Designing a minibinder against Clostridium flavoredoxin

This site on Clostridium flavoredoxin posed the problem of gripping a largely polar surface. Lysines and arginines stood among serines, threonines and glycines, with only a few hydrophobic side chains, so a binder had to find surface to bury while accommodating groups that interact well with water.

Target sequence: MEGLKSNDKAMKSFHKHGGFLTCKNEENLNSMTISWGNIGVAFGKPIFIIYVRKSRFTNELIYKSGEFTISIPLNIYMKKQLGTFGSTSGRSVDKFKLTGIKSKSSKKLNTPIIEDCDAYFECKVIYKHDIIPEIMDEEISKSTYLEGDYHTVFYGEIVDYYATED

Starting minibinder, 79 residues: MKKKYTKRELQELFEELEKLVLEKGDPEQIDKALEIIADIYFKYLGNGDFDGSGLEEVEVDDDDLVQQAKDLLEKVKNQ

Modelled complex:
Amino acid sequence: MEGLKSNDKAMKSFHKHGGFLTCKNEENLNSMTISWGNIGVAFGKPIFIIYVRKSRFTNELIYKSGEFTISIPLNIYMKKQLGTFGSTSGRSVDKFKLTGIKSKSSKKLNTPIIEDCDAYFECKVIYKHDIIPEIMDEEISKSTYLEGDYHTVFYGEIVDYYATED
Amino acid sequence: MKKKYTKRELQELFEELEKLVLEKGDPEQIDKALEIIADIYFKYLGNGDFDGSGLEEVEVDDDDLVQQAKDLLEKVKNQ
Repeated sequence: MEGLKSNDKAMKSFHKHGGFLTCKNEENLNSMTISWGNIGVAFGKPIFIIYVRKSRFTNELIYKSGEFTISIPLNIYMKKQLGTFGSTSGRSVDKFKLTGIKSKSSKKLNTPIIEDCDAYFECKVIYKHDIIPEIMDEEISKSTYLEGDYHTVFYGEIVDYYATED
Repeated sequence: MKKKYTKRELQELFEELEKLVLEKGDPEQIDKALEIIADIYFKYLGNGDFDGSGLEEVEVDDDDLVQQAKDLLEKVKNQ
């Protein structure tokens, strides 16, 4: 994996405005906005770590498919789309139809990417675990998980990364 | 004065608005709904992890974006 300066800009935008976490199973395509994530090295591989609450449809889909993509717009002009995909569930409303946002084929996975974003990570899940609140800092556990609904932590090997010229 | 909403209350409002404008709204109403929802999300909710608890409370400015969402919802209901 190369592109540290480009990667830094993408991750700043991701943490500030969010990015689209996209997953696909047989005939289910879903995307949601996330802004938590980490890039590093583990298991001898470049890794993107994501956090998805167990209640989200996306959690179920990634668990089964073992793949996800992260599509990051570096500009705020996708604000409406990020807000919509971050605020409500895709289970009850076709948010692709509602927003007009489109997906397109990824380079290495069956999981598509979101068109018109600026940076893309294509990831295969190599490890996952659920948050164990009993071993978490008590104040953080209370503030994050008051009602439960713990995150699953997915470790995705980055099998491709690219950015558009923009 | 500010009003308090739970995240679940806001999510339910957004889902209702989204469904109704997709069903009955014109393109301008759809765009306005998305704009209002995004403005609320980024102003009050936007850490990228809005879902989950549902019971967390947010304080919203009086007569603000949430009221705009409710007004649009009512307008679309009556057409």

All structures and outcomes here were computed predictions, and none was measured in an experiment.

At the start, the binder's first helix lay against target Ser87, Thr88, Ser92, Val93, Lys97 and Leu98. Its second helix crossed the target's helical stretch from Lys79 to Ser87, and the following loop reached target Arg53, Arg56, Glu147 and His151. Each step was made from the best design so far and compared with it.

Step 1. N47P came out ahead in the prediction and was kept. In the binder's loop, Asn47 had only grazed target Ser35 and Trp36, whereas proline rested against His17 and Ser35 and made a backbone hydrogen bond to Ser35. Its ring may have held the loop in a suitable shape. Elsewhere, binder Phe42 gained contact with target Ile76, while binder Leu55 lost its backbone hydrogen bond to target Glu147.

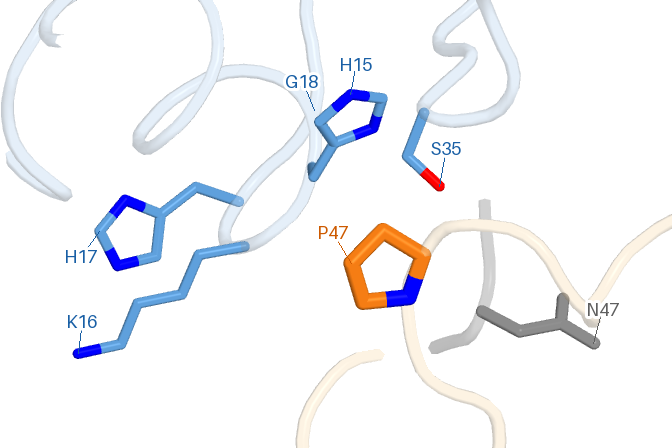
N47P is shown with the old side chain in gray, the new one in orange, and target His15, Lys16, His17, Gly18 and Ser35 in blue. The close-ups each come from a single predicted structure, whose polar contacts are dashed; only those that persist from model to model count as bonds in the text.

Step 2. E16D scored below the best design so far and was dropped. Binder Glu16, in the first helix, had no lasting target contact, and the variant could not be placed reliably. Aspartate's weaker preference for helices may have mattered, but the contacts offered no explanation.

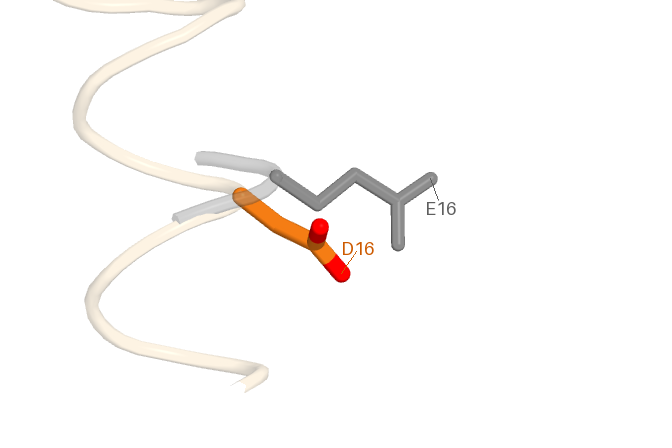
E16D is overlaid on the earlier design's pose, with no target residue near enough to draw.

Step 3. K32R fell far behind and was discarded. Binder Lys32, in the second helix, had not engaged the target steadily, yet arginine left the binder's position uncertain. Neither a lost contact nor a change of charge accounted for this.

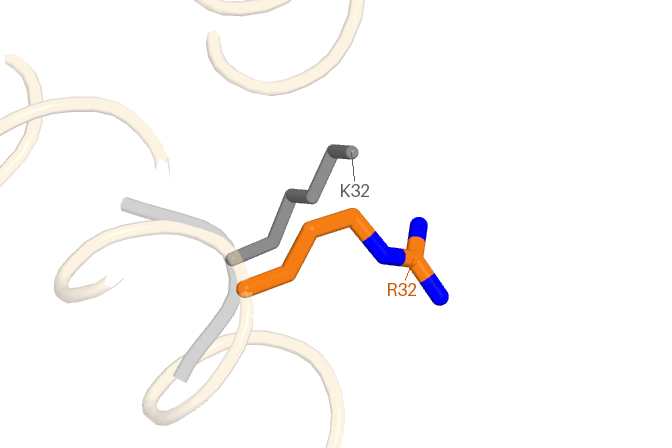
K32R is shown with no target residue in drawing range.

Step 4. G54N scored about level, so glycine stayed. Neither residue made a consistent target contact from this binder loop position, which suggested that the added amide found no partner.

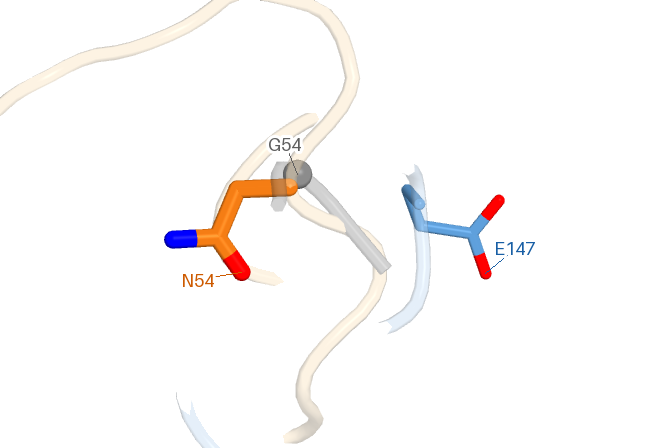
G54N is shown with target Glu147.

Step 5. L22I+D31T came out far behind and was not kept. Binder Leu22, in the first helix, had lain against target Lys97 and Leu98, and binder Asp31, in the second, had formed a salt bridge with target Lys80. The variant had no dependable placement. Losing the charge could have hurt, as could putting beta-branched residues into helices, but the effects were not separated.

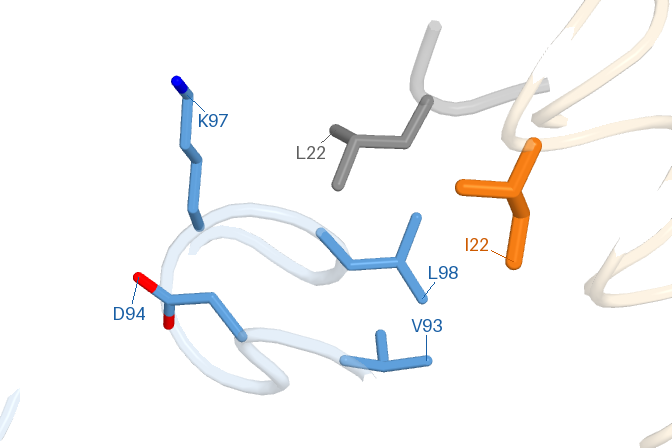
L22I is shown with target Val93, Asp94, Lys97 and Leu98.

Step 6. D31Y+G52W scored far below the best design so far and was set aside. Tyrosine removed the binder's charge opposite target Lys80, while tryptophan added bulk where binder loop residue Gly52 had just brushed target Arg53. No convincing arrangement of the complex emerged, and either substitution could have been responsible.

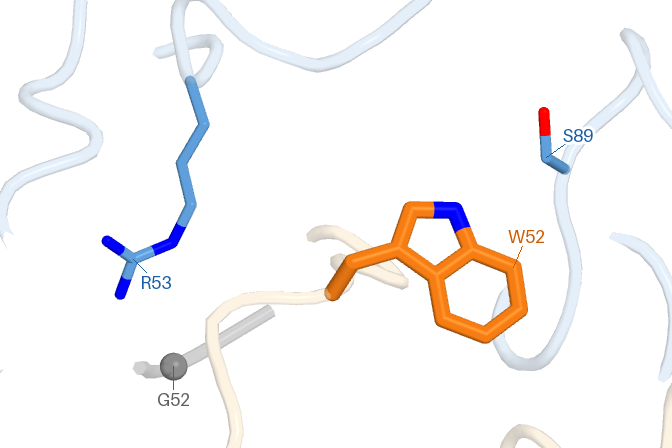
G52W is overlaid on the earlier design's pose, beside target Arg53 and Ser89.

Step 7. D31Q landed far behind in the prediction, and aspartate was retained. This substitution alone left the binder without a reliable pose. Glutamine can form hydrogen bonds but cannot replace a salt bridge to target Lys80. Since threonine and tyrosine were also neutral, a need for negative charge here fitted all three variants.

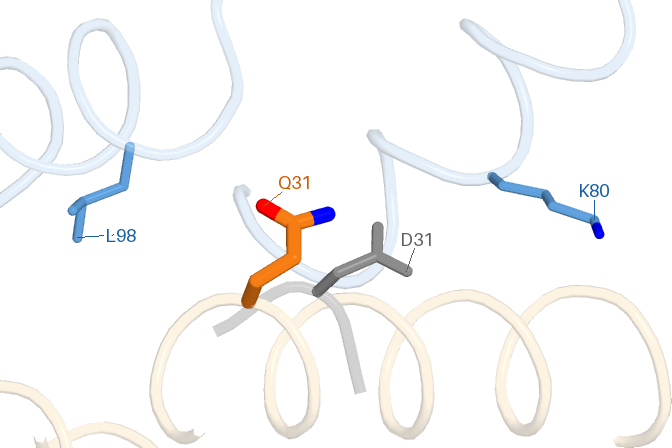
D31Q is shown with target Lys80 and Leu98.

Step 8. A38K+Y41S scored far lower and was dropped. In the binder's second helix, Ala38 had sat against target Lys79, and Tyr41 had covered target Gly83 and Gly86. The variant's placement was uncertain. Repulsion between the lysines and loss of the aromatic ring were both plausible causes.

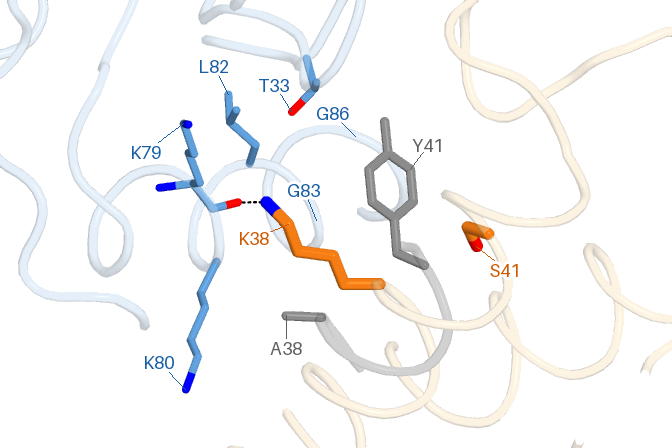
A38K+Y41S is shown with target Thr33, Lys79, Lys80, Leu82, Gly83 and Gly86.

Step 9. E18F+D51L scored above the best design so far, and both substitutions were carried forward. In the first helix, binder Glu18 had touched target Thr88 and Leu98, with a hydrogen bond to Thr88. Phenylalanine gave up that bond but spread across Thr84, Thr88, Val93 and Leu98. In the loop, binder Asp51 had contacted target Arg53 and made a backbone hydrogen bond to it. Leucine instead lay against target Arg56, Ser87 and Thr88, while binder Ser53 gained a hydrogen bond to target Arg53. Burying more nonpolar surface probably helped, though neither substitution could be credited alone.

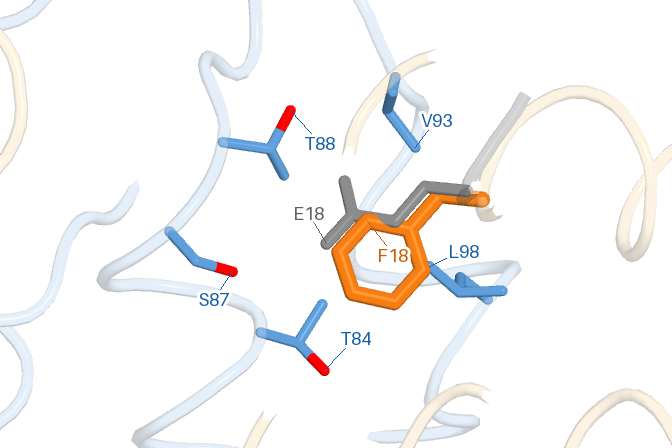
E18F is shown with target Thr84, Ser87, Thr88, Val93 and Leu98.

Step 10. D39E left the prediction essentially unchanged and was not adopted. Binder Asp39, in the second helix, had formed a salt bridge with target Lys79, whereas the longer glutamate held no stable contact. That particular bridge apparently contributed little, at least while a negative charge remained nearby.

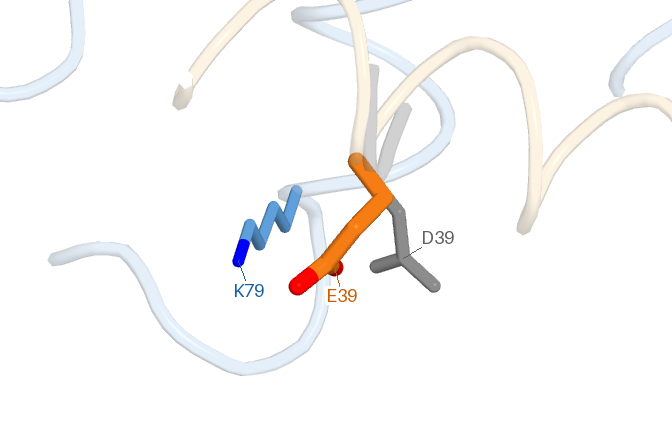
D39E is shown with target Lys79.

Step 11. Y41N came out far behind, so tyrosine stayed. Without the binder's ring over target Gly83 and Gly86, the complex could not be modelled with confidence. Glycines leave a helix's backbone exposed to a broad, flat side chain, and asparagine was probably too small and polar to cover it.

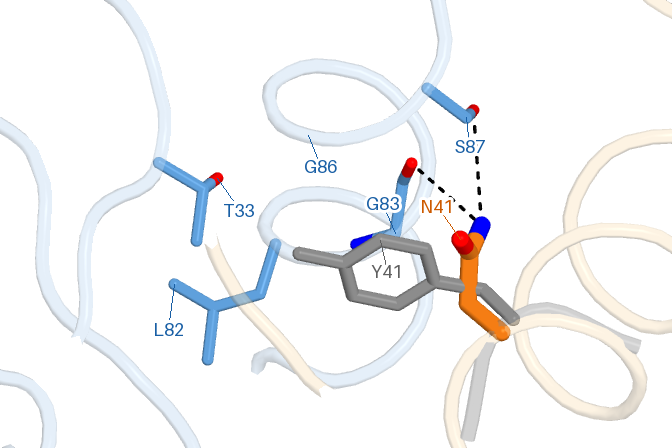
Y41N is shown with target Thr33, Leu82, Gly83, Gly86 and Ser87.

Step 12. L55D moved ahead in the prediction and was kept. Binder Leu55 had leaned on target Glu147 from the loop. Aspartate preserved that contact and restored the backbone hydrogen bond, although binder Gly48 lost its backbone bond to target Ser35. The substitution also brought two negative charges close together, so the contacts explained the gain only in part.

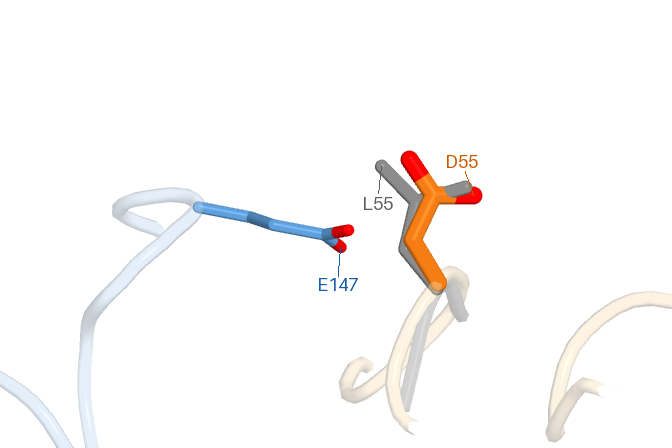
L55D is shown with target Glu147.

Step 13. K43E roughly tied with the best design so far and was not retained. Neither side chain engaged the target steadily from this position in the binder's second helix, which probably explained why reversing the charge mattered so little.

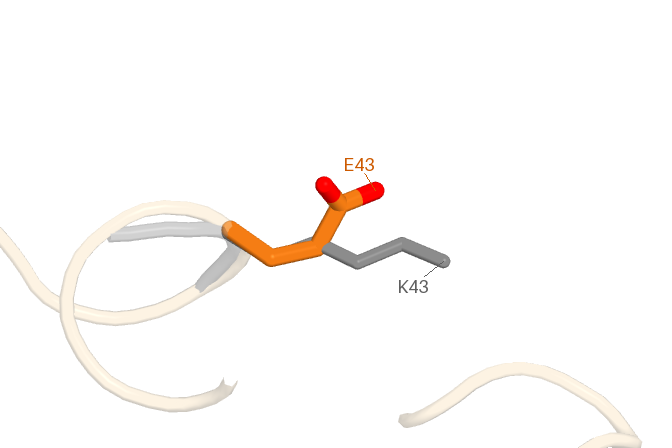
K43E is shown with no target residue close enough to include.

Step 14. Y41K+G54L scored far below the best design so far and was discarded. Binder Tyr41 had covered target Gly83, Gly86 and Ser87, whereas lysine touched Gly83 and hydrogen-bonded to the backbone of Gly86. Binder Gly54 had by then acquired a backbone hydrogen bond to target Glu147, which leucine hardly reached. Binder Phe14 also lost contact with target Ser87, as did binder Glu15 and Lys19 with target Ser92. New contacts, including salt bridges from binder Arg8 to target Glu147 and binder Asp49 to target Arg56, did not compensate. The result fitted a need for the ring, though G54L may have contributed.

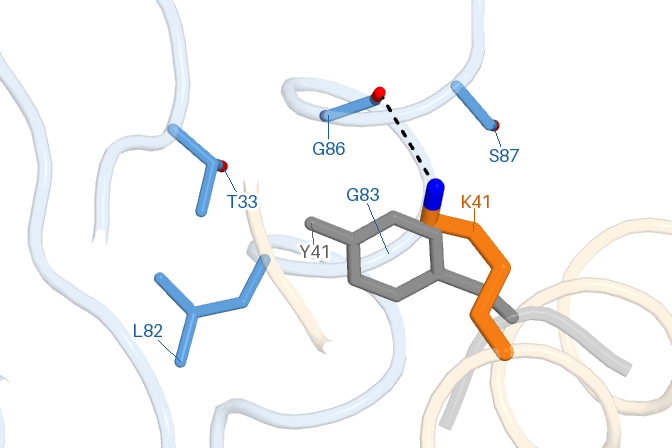
Y41K is shown with target Thr33, Leu82, Gly83, Gly86 and Ser87.

Step 15. K2S+V60I came out ahead, and both substitutions were kept. Binder position 2, in a loop near the amino terminus, and position 60, in the second strand, had no persistent target contacts before or after. An effect on the binder's own fold was possible, but the interface did not explain the gain.

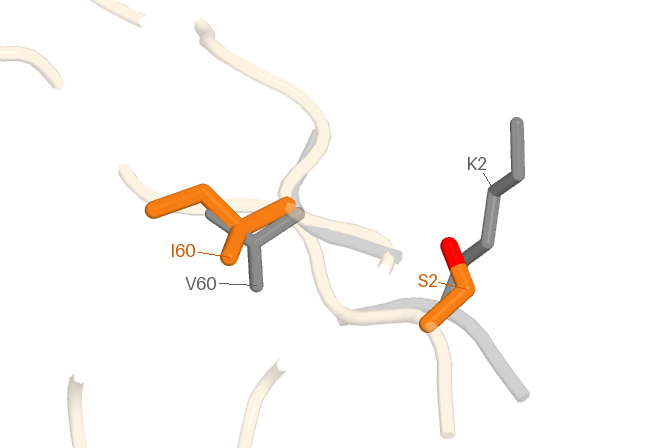
K2S+V60I is shown with no target residue near enough to draw.

Step 16. A38Y+D49S fell far behind and was dropped. Binder Ala38 had fitted against target Lys79, while binder loop residue Asp49 had touched target Trp36, formed a salt bridge with Arg53 and hydrogen-bonded to His151. The variant found no reliable placement. Crowding at position 38, loss of the loop's carboxylate, or both could have been the cause.

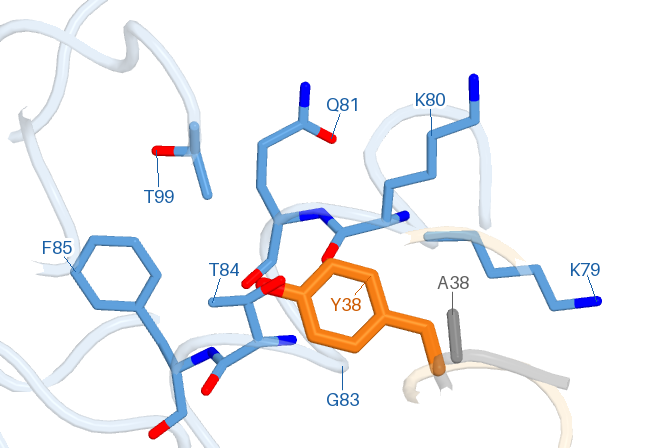
A38Y is overlaid on the earlier design's pose, with target Lys79, Lys80, Gln81, Gly83, Thr84, Phe85 and Thr99.

The best design overall came from step 15 and carried K2S+E18F+N47P+D51L+L55D+V60I. It scored far above the start, and its interface was predicted with confidence.

Final sequence: MSKKYTKRELQELFEELFKLVLEKGDPEQIDKALEIIADIYFKYLGPGDFLGSGDEEVEIDDDDLVQQAKDLLEKVKNQ

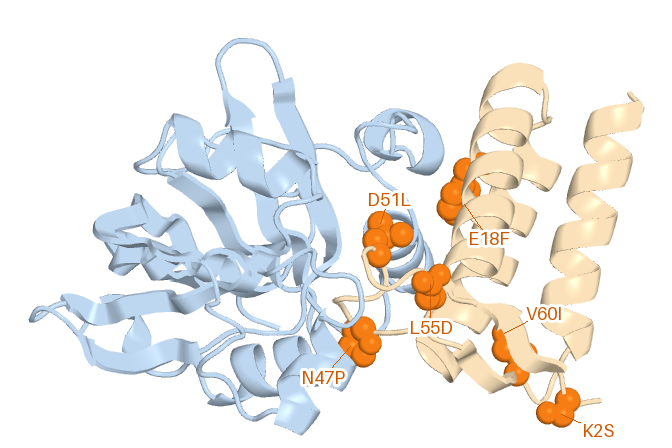
The whole final complex is shown with the target in pale blue, the binder in pale orange, and side chains that differ from the start as orange spheres.

The predictions favored a binder that combined nonpolar coverage with selected charge pairs. Single substitutions gave the clearest support to binder Asp31, an acid opposite target Lys80, and Tyr41, an aromatic ring over target Gly83 and Gly86. They also favored binder Pro47 beside target His17 and Ser35, and Asp55 with its backbone bond to target Glu147. Hydrophobic binder residues Phe18 and Leu51, around target Thr88, were favored as a pair. Evidence for keeping binder Leu22 against target Lys97 and Leu98, a small residue at 38, an acid at 49 facing target Arg53, and glycines at 52 and 54 came only from combined substitutions, and position 54 had earlier tolerated asparagine.

The changes to avoid, by these predictions, were neutralizing binder position 31, removing the ring at 41 and probably adding bulk at 38. Even the conservative E16D and K32R, at positions without steady target contacts, were disfavored.